The starting design is a nanobody that sits against a mostly helical patch of its target, a recombinase domain-containing protein, using all three CDRs and some framework. The structures and binding effects described here are all inferred by computation, and none has been measured.

Target: MEAATEAILQFLVNKRYIGRRHFPEKKLISSRTKWLSKEERRAFEKEYKTLLSENYLTRTKKRTGKGTEWHIALNPRKIREIYEVL

Starting nanobody: EVQLVESGGRLVRTGGSLRLSCAASGFTFSISDIGWFRQAPGKEREVVAAIWASDGTGTHASFVKGRFTISRDNAKNTVYLQMNSLKPEDTAVYYCAAYVPDPYIPGVETLYWGQGTQVTVSS

Predicted structure:
């Protein structure tokens, strides 16, 4: 598991963004990827797409002061699997 | 003023362990993301590990997989890097760095660097 992916999942677990409680996707990704090289970023992006496609994360669009942005949460049906890889 | 002071770097044998410390002052440590970087002779500075203020999560570069651990002690304004199973290729100057939030401009952070501590791993 890529370091940035682990950092994102750990944040969502620690702050309890599970099910209905969502966090701004861009803000979290920007924060957790700011130290990465280009190669590490590409590896992260591939792994992150897999998390979305396999439903480890849920996404919803929410209105903000700057328009509509995606927000993410952990899928409660996948929590056991998420804890096993952390 | 903002200061980051690394310590703990020394000569060790291959397979040995070290603990680096980064003492911080002059800024609000508890809200700042902290990272460890290294620069080997003839190479670019590279990230080793980072710890996030928002939740205390630590992450590590793949090349230190399972060998290094970042941690922080907010009471002491100090970040640590525990380095185990050291290899000659870990020889470098190790720097701590902080992204310090601007007190007046929301969403702006300034990157500050320490002066570095030398780690040398002998064969």
């Amino acid at each position: 598991m890529e370091a940035a992916t682990e950092a994102i999942l750990q944040f969502l677990v620690n702050k309890r963004y599970i099910g209905r409680r969502h966090f701004p996707e861009k803000k979290l990704i920007s924060s957790r990827t700011k130290w990465l090289s280009k190669e590490e970023r590409r590896a992260f992006e591939k792994e992150y797409k897999t998390l979305l496609s396999e439903n480890y994360l849920t996404r919803t669009k929410k209105r903000t002061g700057k328009g509509t942005e995606w927000h993410i949460a952990l899928n409660p049906r996948k929590i056991r699997e998420i804890y096993e890889v952390l | 003023e903002v200061q980051l002071v690394e310590s703990g770097g020394r000569l060790v044998r291959t397979g040995g362990s070290l603990r680096l410390s980064c003492a911080a002052s002059g800024f609000t440590f508890s809200i700042s993301d902290i990272g460890w970087f290294r620069q080997a002779p003839g190479k670019e500075r590279e990230v080793v590990a980072a710890i996030w203020a928002s939740d205390g999560t630590g992450t590590h570069a793949s090349f230190v997989k399972g060998r290094f651990t970042i941690s922080r002690d907010n009471a002491k304004n100090t970040v640590y890097l525990q380095m185990n199973s050291l290899k000659p290729e870990d020889t470098a100057v190790y720097y701590c760095a902080a992204y310090v939030p601007d007190p007046y401009i929301p969403g702006v952070e300034t990157l500050y660097w320490g002066q570095g501590t030398q780690v040398t791993v002998s064969s």

Numbering runs sequentially along each chain, with no antibody scheme. The binder's F37, V47, W52 and Y99 gather around target W35, a loop residue, while D33 and E109 form salt bridges with target K34. CDR2 lies along the helices, where S54 and D55 meet target K15 and R32, T57 meets target Q10, and T59 meets target A7. Every mutation is in the binder and is made on the best design so far, which I call the template.

The D55Q mutant shows reduced predicted binding. In CDR2, D55 pairs with target R32 and rests against target F11 and K15. Glutamine stays polar but gives up the charge, a plausible cost, though the mutant cannot be placed reliably enough to check.

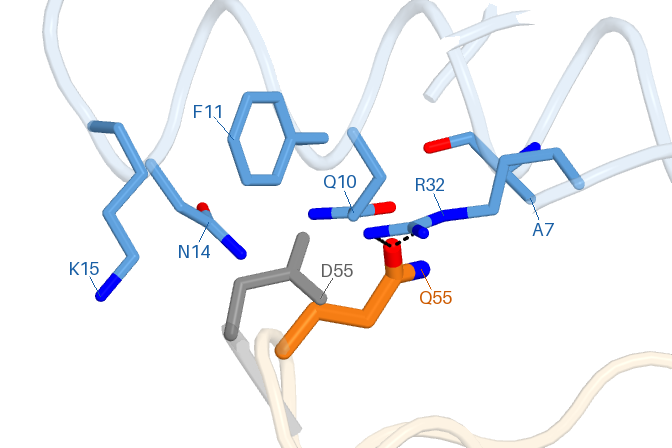
D55Q near target F11, K15 and R32, with the old side chain gray, the new one orange and target residues blue. Each close-up shows one of several predicted models, with close polar atoms joined by dashes; the description keeps to bonds found in a majority of the models.

The modeled complex suggests that S54D greatly tightens binding. The serine's hydrogen bond to target R32 becomes a salt bridge, the backbone hydrogen bond to target K15 survives, and a contact with target F11 appears. A second carboxylate beside that arginine probably accounts for much of the gain. S54D goes into the template.

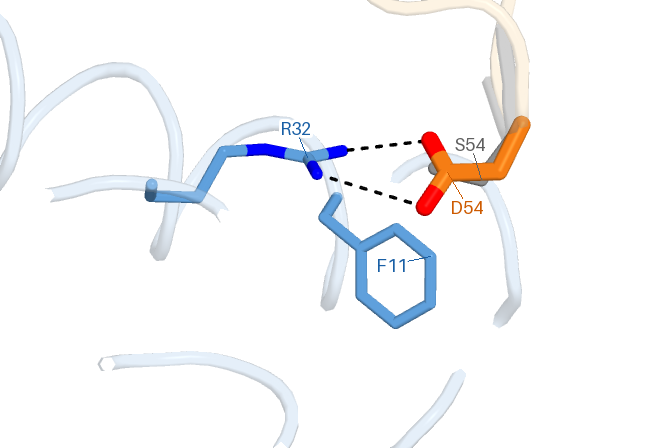
S54D with target F11 and R32.

If the binder takes on G35R, its engagement will likely be badly impaired. G35 in CDR1 only grazes target W35, and the mutant has no dependable placement. My reading is that glycine leaves room for the indole ring, which arginine would crowd.

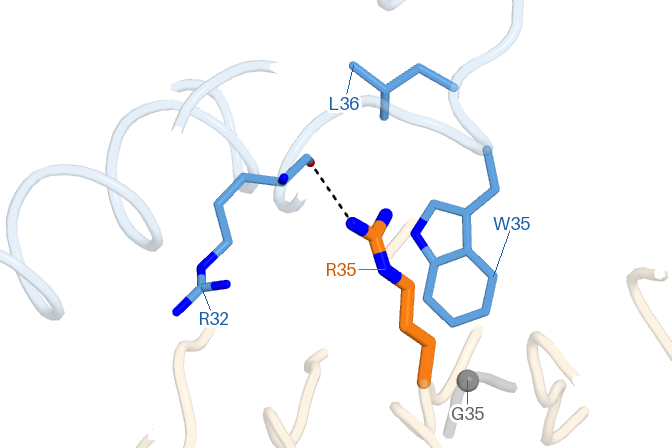
G35R with target R32, W35 and L36.

With D55E+Y99K, predicted binding comes out far weaker than for the template, and the bound arrangement is uncertain. Glutamate keeps the charge facing target R32 but lengthens its reach. In CDR3, Y99 lies against target K34 and W35 and hydrogen-bonds to that lysine's backbone, so Y99K trades a ring for a potentially repulsive charge. Either mutation could be responsible.

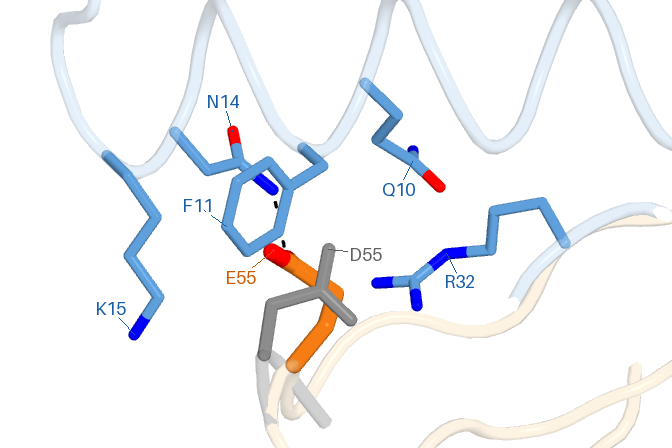
D55E with target F11, K15 and R32.

Should D55Y be made, recognition of the target is expected to deteriorate. Tyrosine reaches target Q10 and hydrogen-bonds to target N14, while binder W52 swaps its packing against target S31 for a hydrogen bond to that residue's backbone. These gains apparently cannot repay the lost contact with target F11 and salt bridge to target R32.

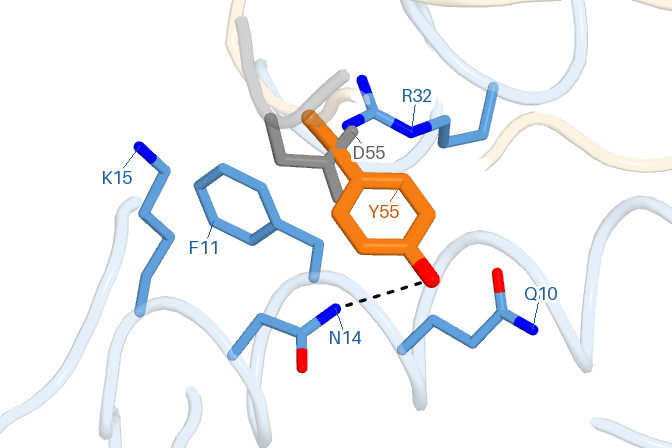
D55Y with target Q10, F11, N14 and R32.

The A97F mutant shows weaker computed binding. The small CDR3 alanine sits snugly against target W35, whereas phenylalanine hardly reaches it. Binder F37 and L111 lose that tryptophan too, and W52 slips off target S31, suggesting that the extra bulk disturbs the pocket.

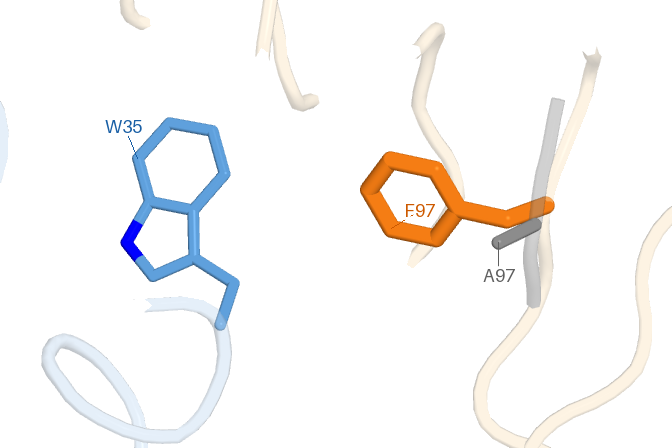
A97F with target W35.

Modeling suggests that W52L loosens binding severely. This CDR2 tryptophan spans target A7, S31, R32 and W35. Leucine is hydrophobic too, but probably too small to cover that surface, and no convincing complex emerges.

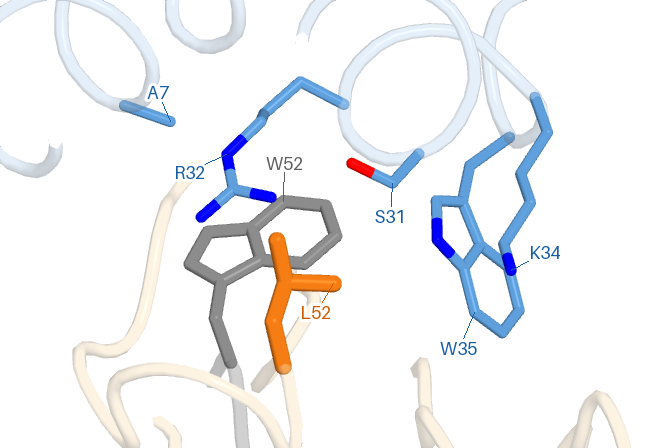
W52L with target A7, S31, R32 and W35.

If the binder takes on D33E, engagement will likely suffer heavily. The longer CDR1 acid still pairs with target K34 and adds a hydrogen bond to target S31, but binder W52 loses its packing against that serine. The contacts alone do not explain so large a drop.

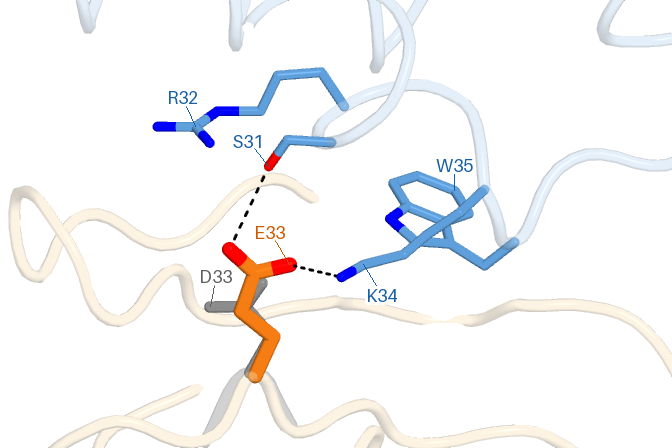
D33E with target S31 and K34.

With I34V+T57V, modeled binding comes out stronger than for the template. Position 34 in CDR1 remains at the fringe of target W35, and position 57 in CDR2 still leans on target Q10. Valine replaces threonine's hydroxyl with a methyl, which may suit that contact, but neither mutation can be credited separately. Both are carried forward.

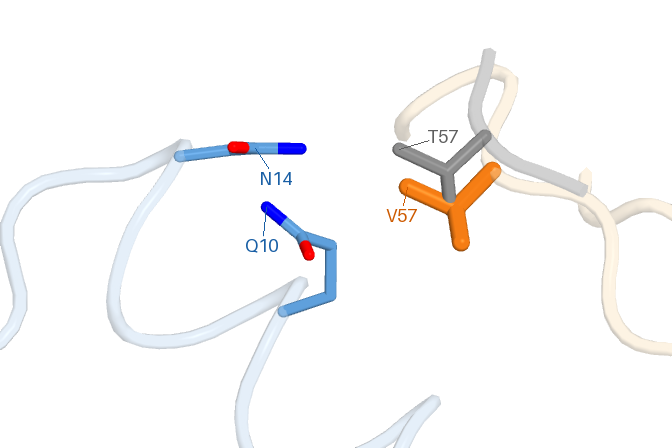
T57V with target Q10 and N14.

Should D54Y+A98W be made, recognition is predicted to deteriorate sharply. One mutation removes an acid paired with target R32, and the other puts a large ring at a CDR3 position that only brushes target W35. Lost charge and crowding are both plausible, but there is no trustworthy structure to separate them.

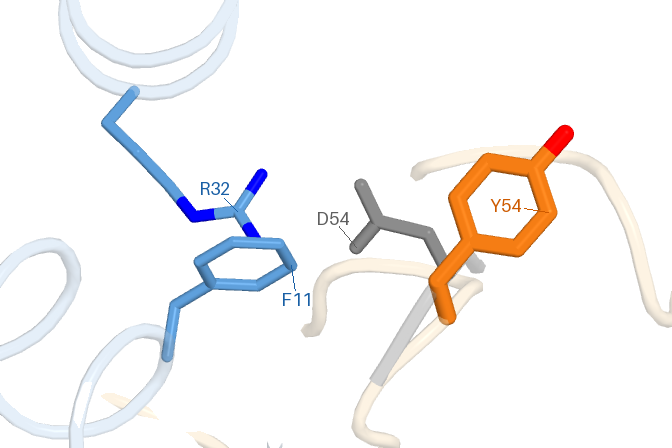
D54Y with target F11 and R32.

The D54R mutant shows greatly reduced binding in the model. The salt bridge to target R32 disappears, along with the contacts to target F11 and K15, and the arginine ends up near target K27. This positive patch appears to be a poor home for another positive charge.

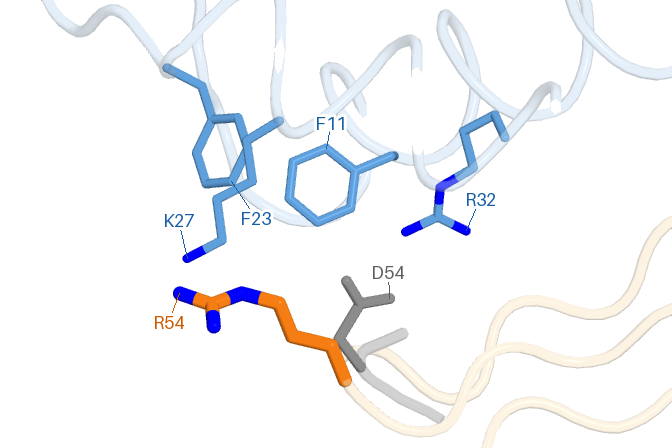
D54R with target F11, K27 and R32.

The modeled complex suggests that T59M+Y99E leaves binding about the same. Methionine in CDR2 keeps target A7 and extends to target A3 and A4. E99 forms a salt bridge with target K34 as binder E109 loses its own, and the tyrosine's hydrogen bond goes. Target W35 loses binder positions 97 and 99 but picks up V47. The gains and losses may cancel, and the template stays as it is.

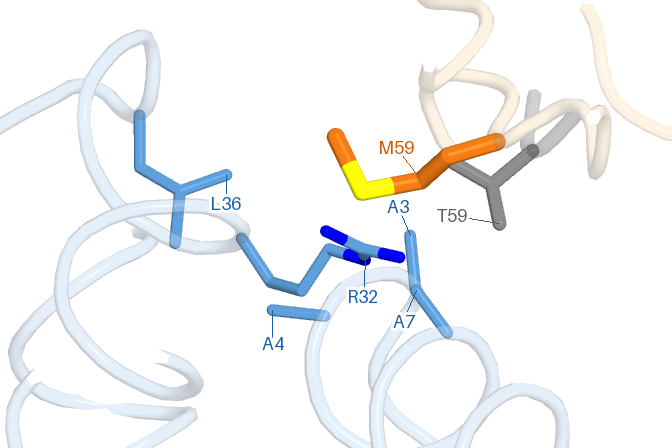
T59M with target A3, A4 and A7.

If the binder takes on D54A+L111M, engagement will likely be much impaired. Alanine keeps the backbone hydrogen bond to target K15 but loses target F11 and R32. In CDR3, methionine meets target W35 as leucine does, although binder A97 loses that contact. The missing acid is the likelier cause, given the other results at 54, but it is not isolated here.

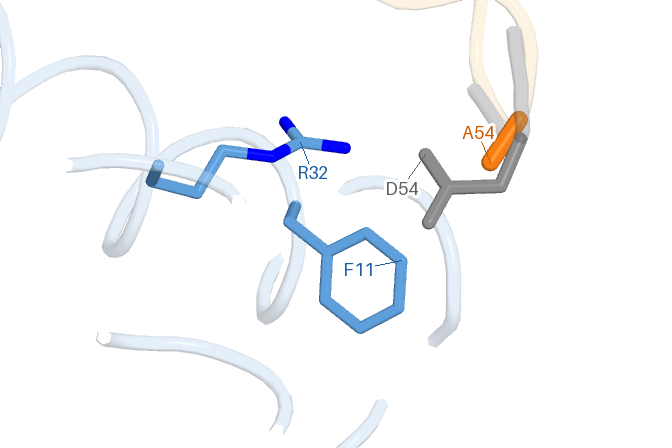
D54A with target F11 and R32.

With E109Q, computed binding comes out weaker than for the template. The CDR3 salt bridge to target K34 becomes a hydrogen bond from a neutral amide. Binder Y99 also loses its bond to that lysine's backbone, and A97 loses target W35, so the charge may help seat the loop.

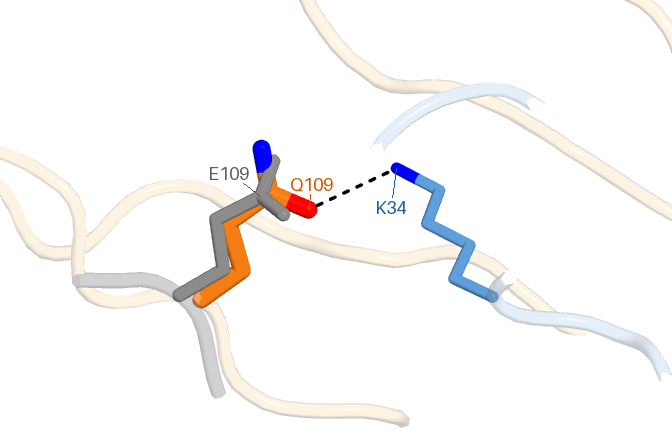
E109Q with target K34.

Should G35D be made, recognition is expected to fall off steeply, and the mutant finds no reliable binding position. An acid fares poorly beside target W35 just as arginine does, which points to lack of space more than to the sign of the charge.

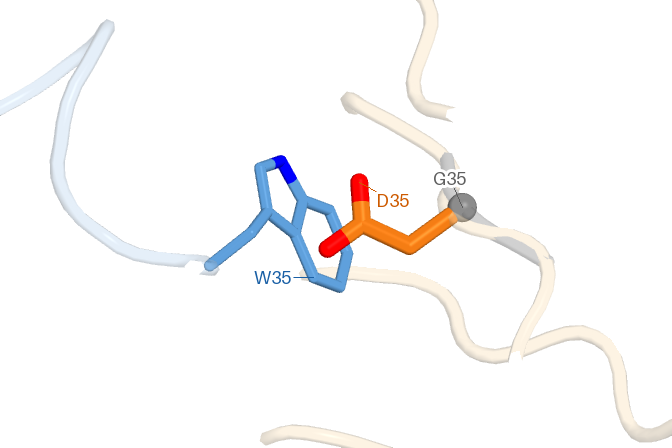
G35D, laid onto the earlier design's pose, with target W35.

The G35N+A98S mutant shows far poorer predicted binding. Both original residues make only glancing contact with target W35, and the new contacts cannot be read with confidence. A neutral asparagine crowding the ring would fit the other results at binder position 35, though A98S may contribute.

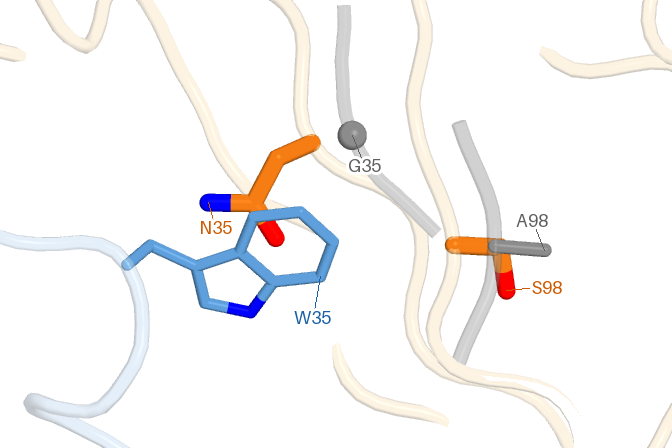
G35N+A98S with target W35.

Modeling suggests that W52R loosens binding drastically. In this template, W52 covers target A7, S31, R32 and W35 and hydrogen-bonds to the serine's backbone. Arginine removes the broad aromatic face and would bring positive charge near target R32, which may be why no settled complex results.

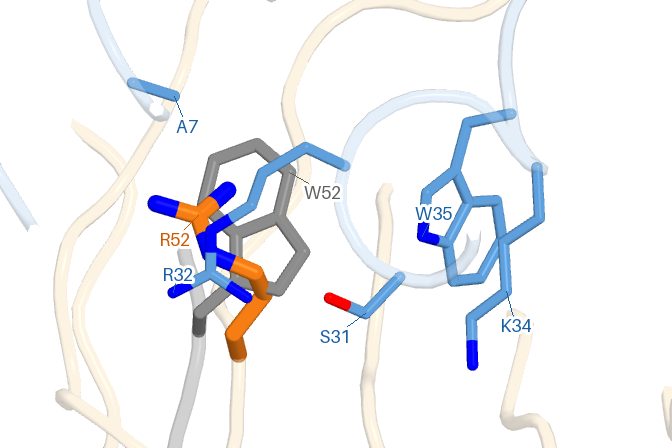
W52R with target A7, S31, R32 and W35.

If the binder takes on D55Y, now alongside V34 and V57, engagement will likely be severely impaired. Tyrosine again exchanges target F11 and R32 for target Q10 and N14. This time binder V57 also loses its hold on target Q10, which may explain why the penalty is larger than on the earlier template.

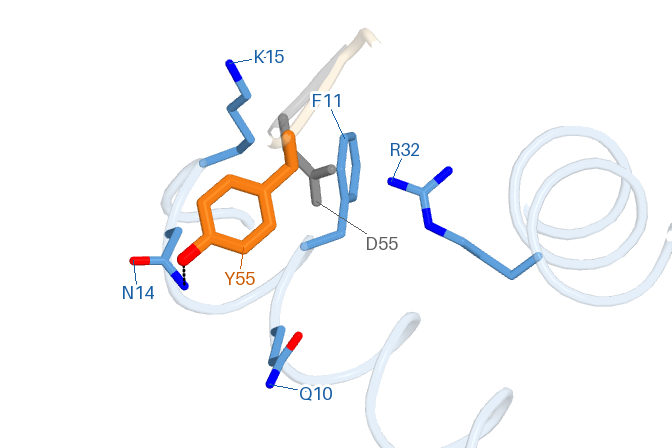
D55Y with target Q10, F11, N14 and R32.

With V34M, predicted binding comes out stronger than for the template. Methionine, like valine, scarcely meets target W35, and binder L111 loses its contact with that ring, so the interface offers no clear explanation. This position usually points into a nanobody's core, and an indirect effect on CDR1 is possible. The mutation is kept.

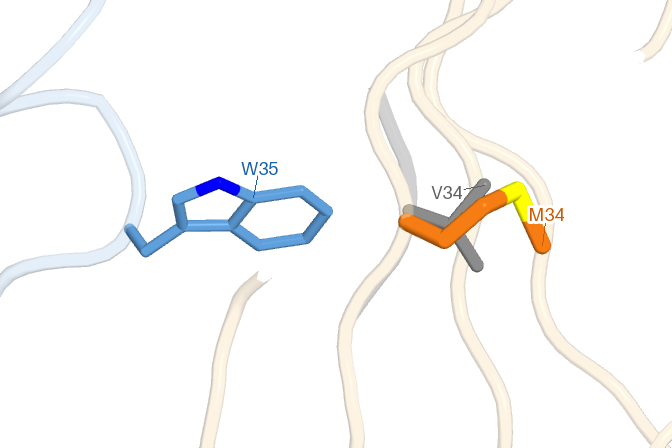
V34M with target W35.

The best design overall is therefore I34M+S54D+T57V relative to the start. It is predicted to bind far better than the starting nanobody, and its interface is modeled with confidence.

Final nanobody: EVQLVESGGRLVRTGGSLRLSCAASGFTFSISDMGWFRQAPGKEREVVAAIWADDGVGTHASFVKGRFTISRDNAKNTVYLQMNSLKPEDTAVYYCAAYVPDPYIPGVETLYWGQGTQVTVSS

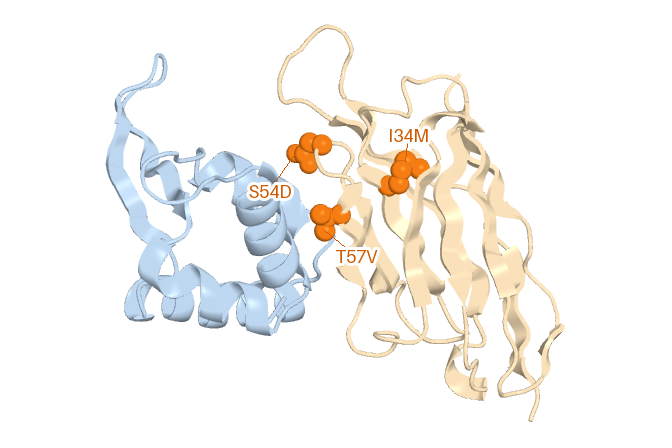
The final complex, with the target pale blue, the binder pale orange and side chains that differ from the start as orange spheres.

For this target, the predictions favor acids facing its basic residues and a closely fitted pocket for its tryptophan. Target R32 is best served by aspartates at binder positions 54 and 55, both of which also touch target F11. Target K34 wants a short acid at binder position 33 and a charged partner at 109. Around target W35, the favored binder keeps the broad ring of W52, with F37 and Y99 as aromatic walls and small residues at G35, A50 and A97. Along the target's first helix, binder V57 and T59 supply modest packing, and framework K65 pairs with target E6 in the final model. Methionine is the preferred residue tried at binder position 34, for reasons the contacts do not show.

The predictions argue against neutralizing or reversing those acids, replacing W52, or adding bulk at binder positions 35 and 97. Even a swap that keeps its salt bridge, such as D33E, can be costly, so match side-chain length as well as charge.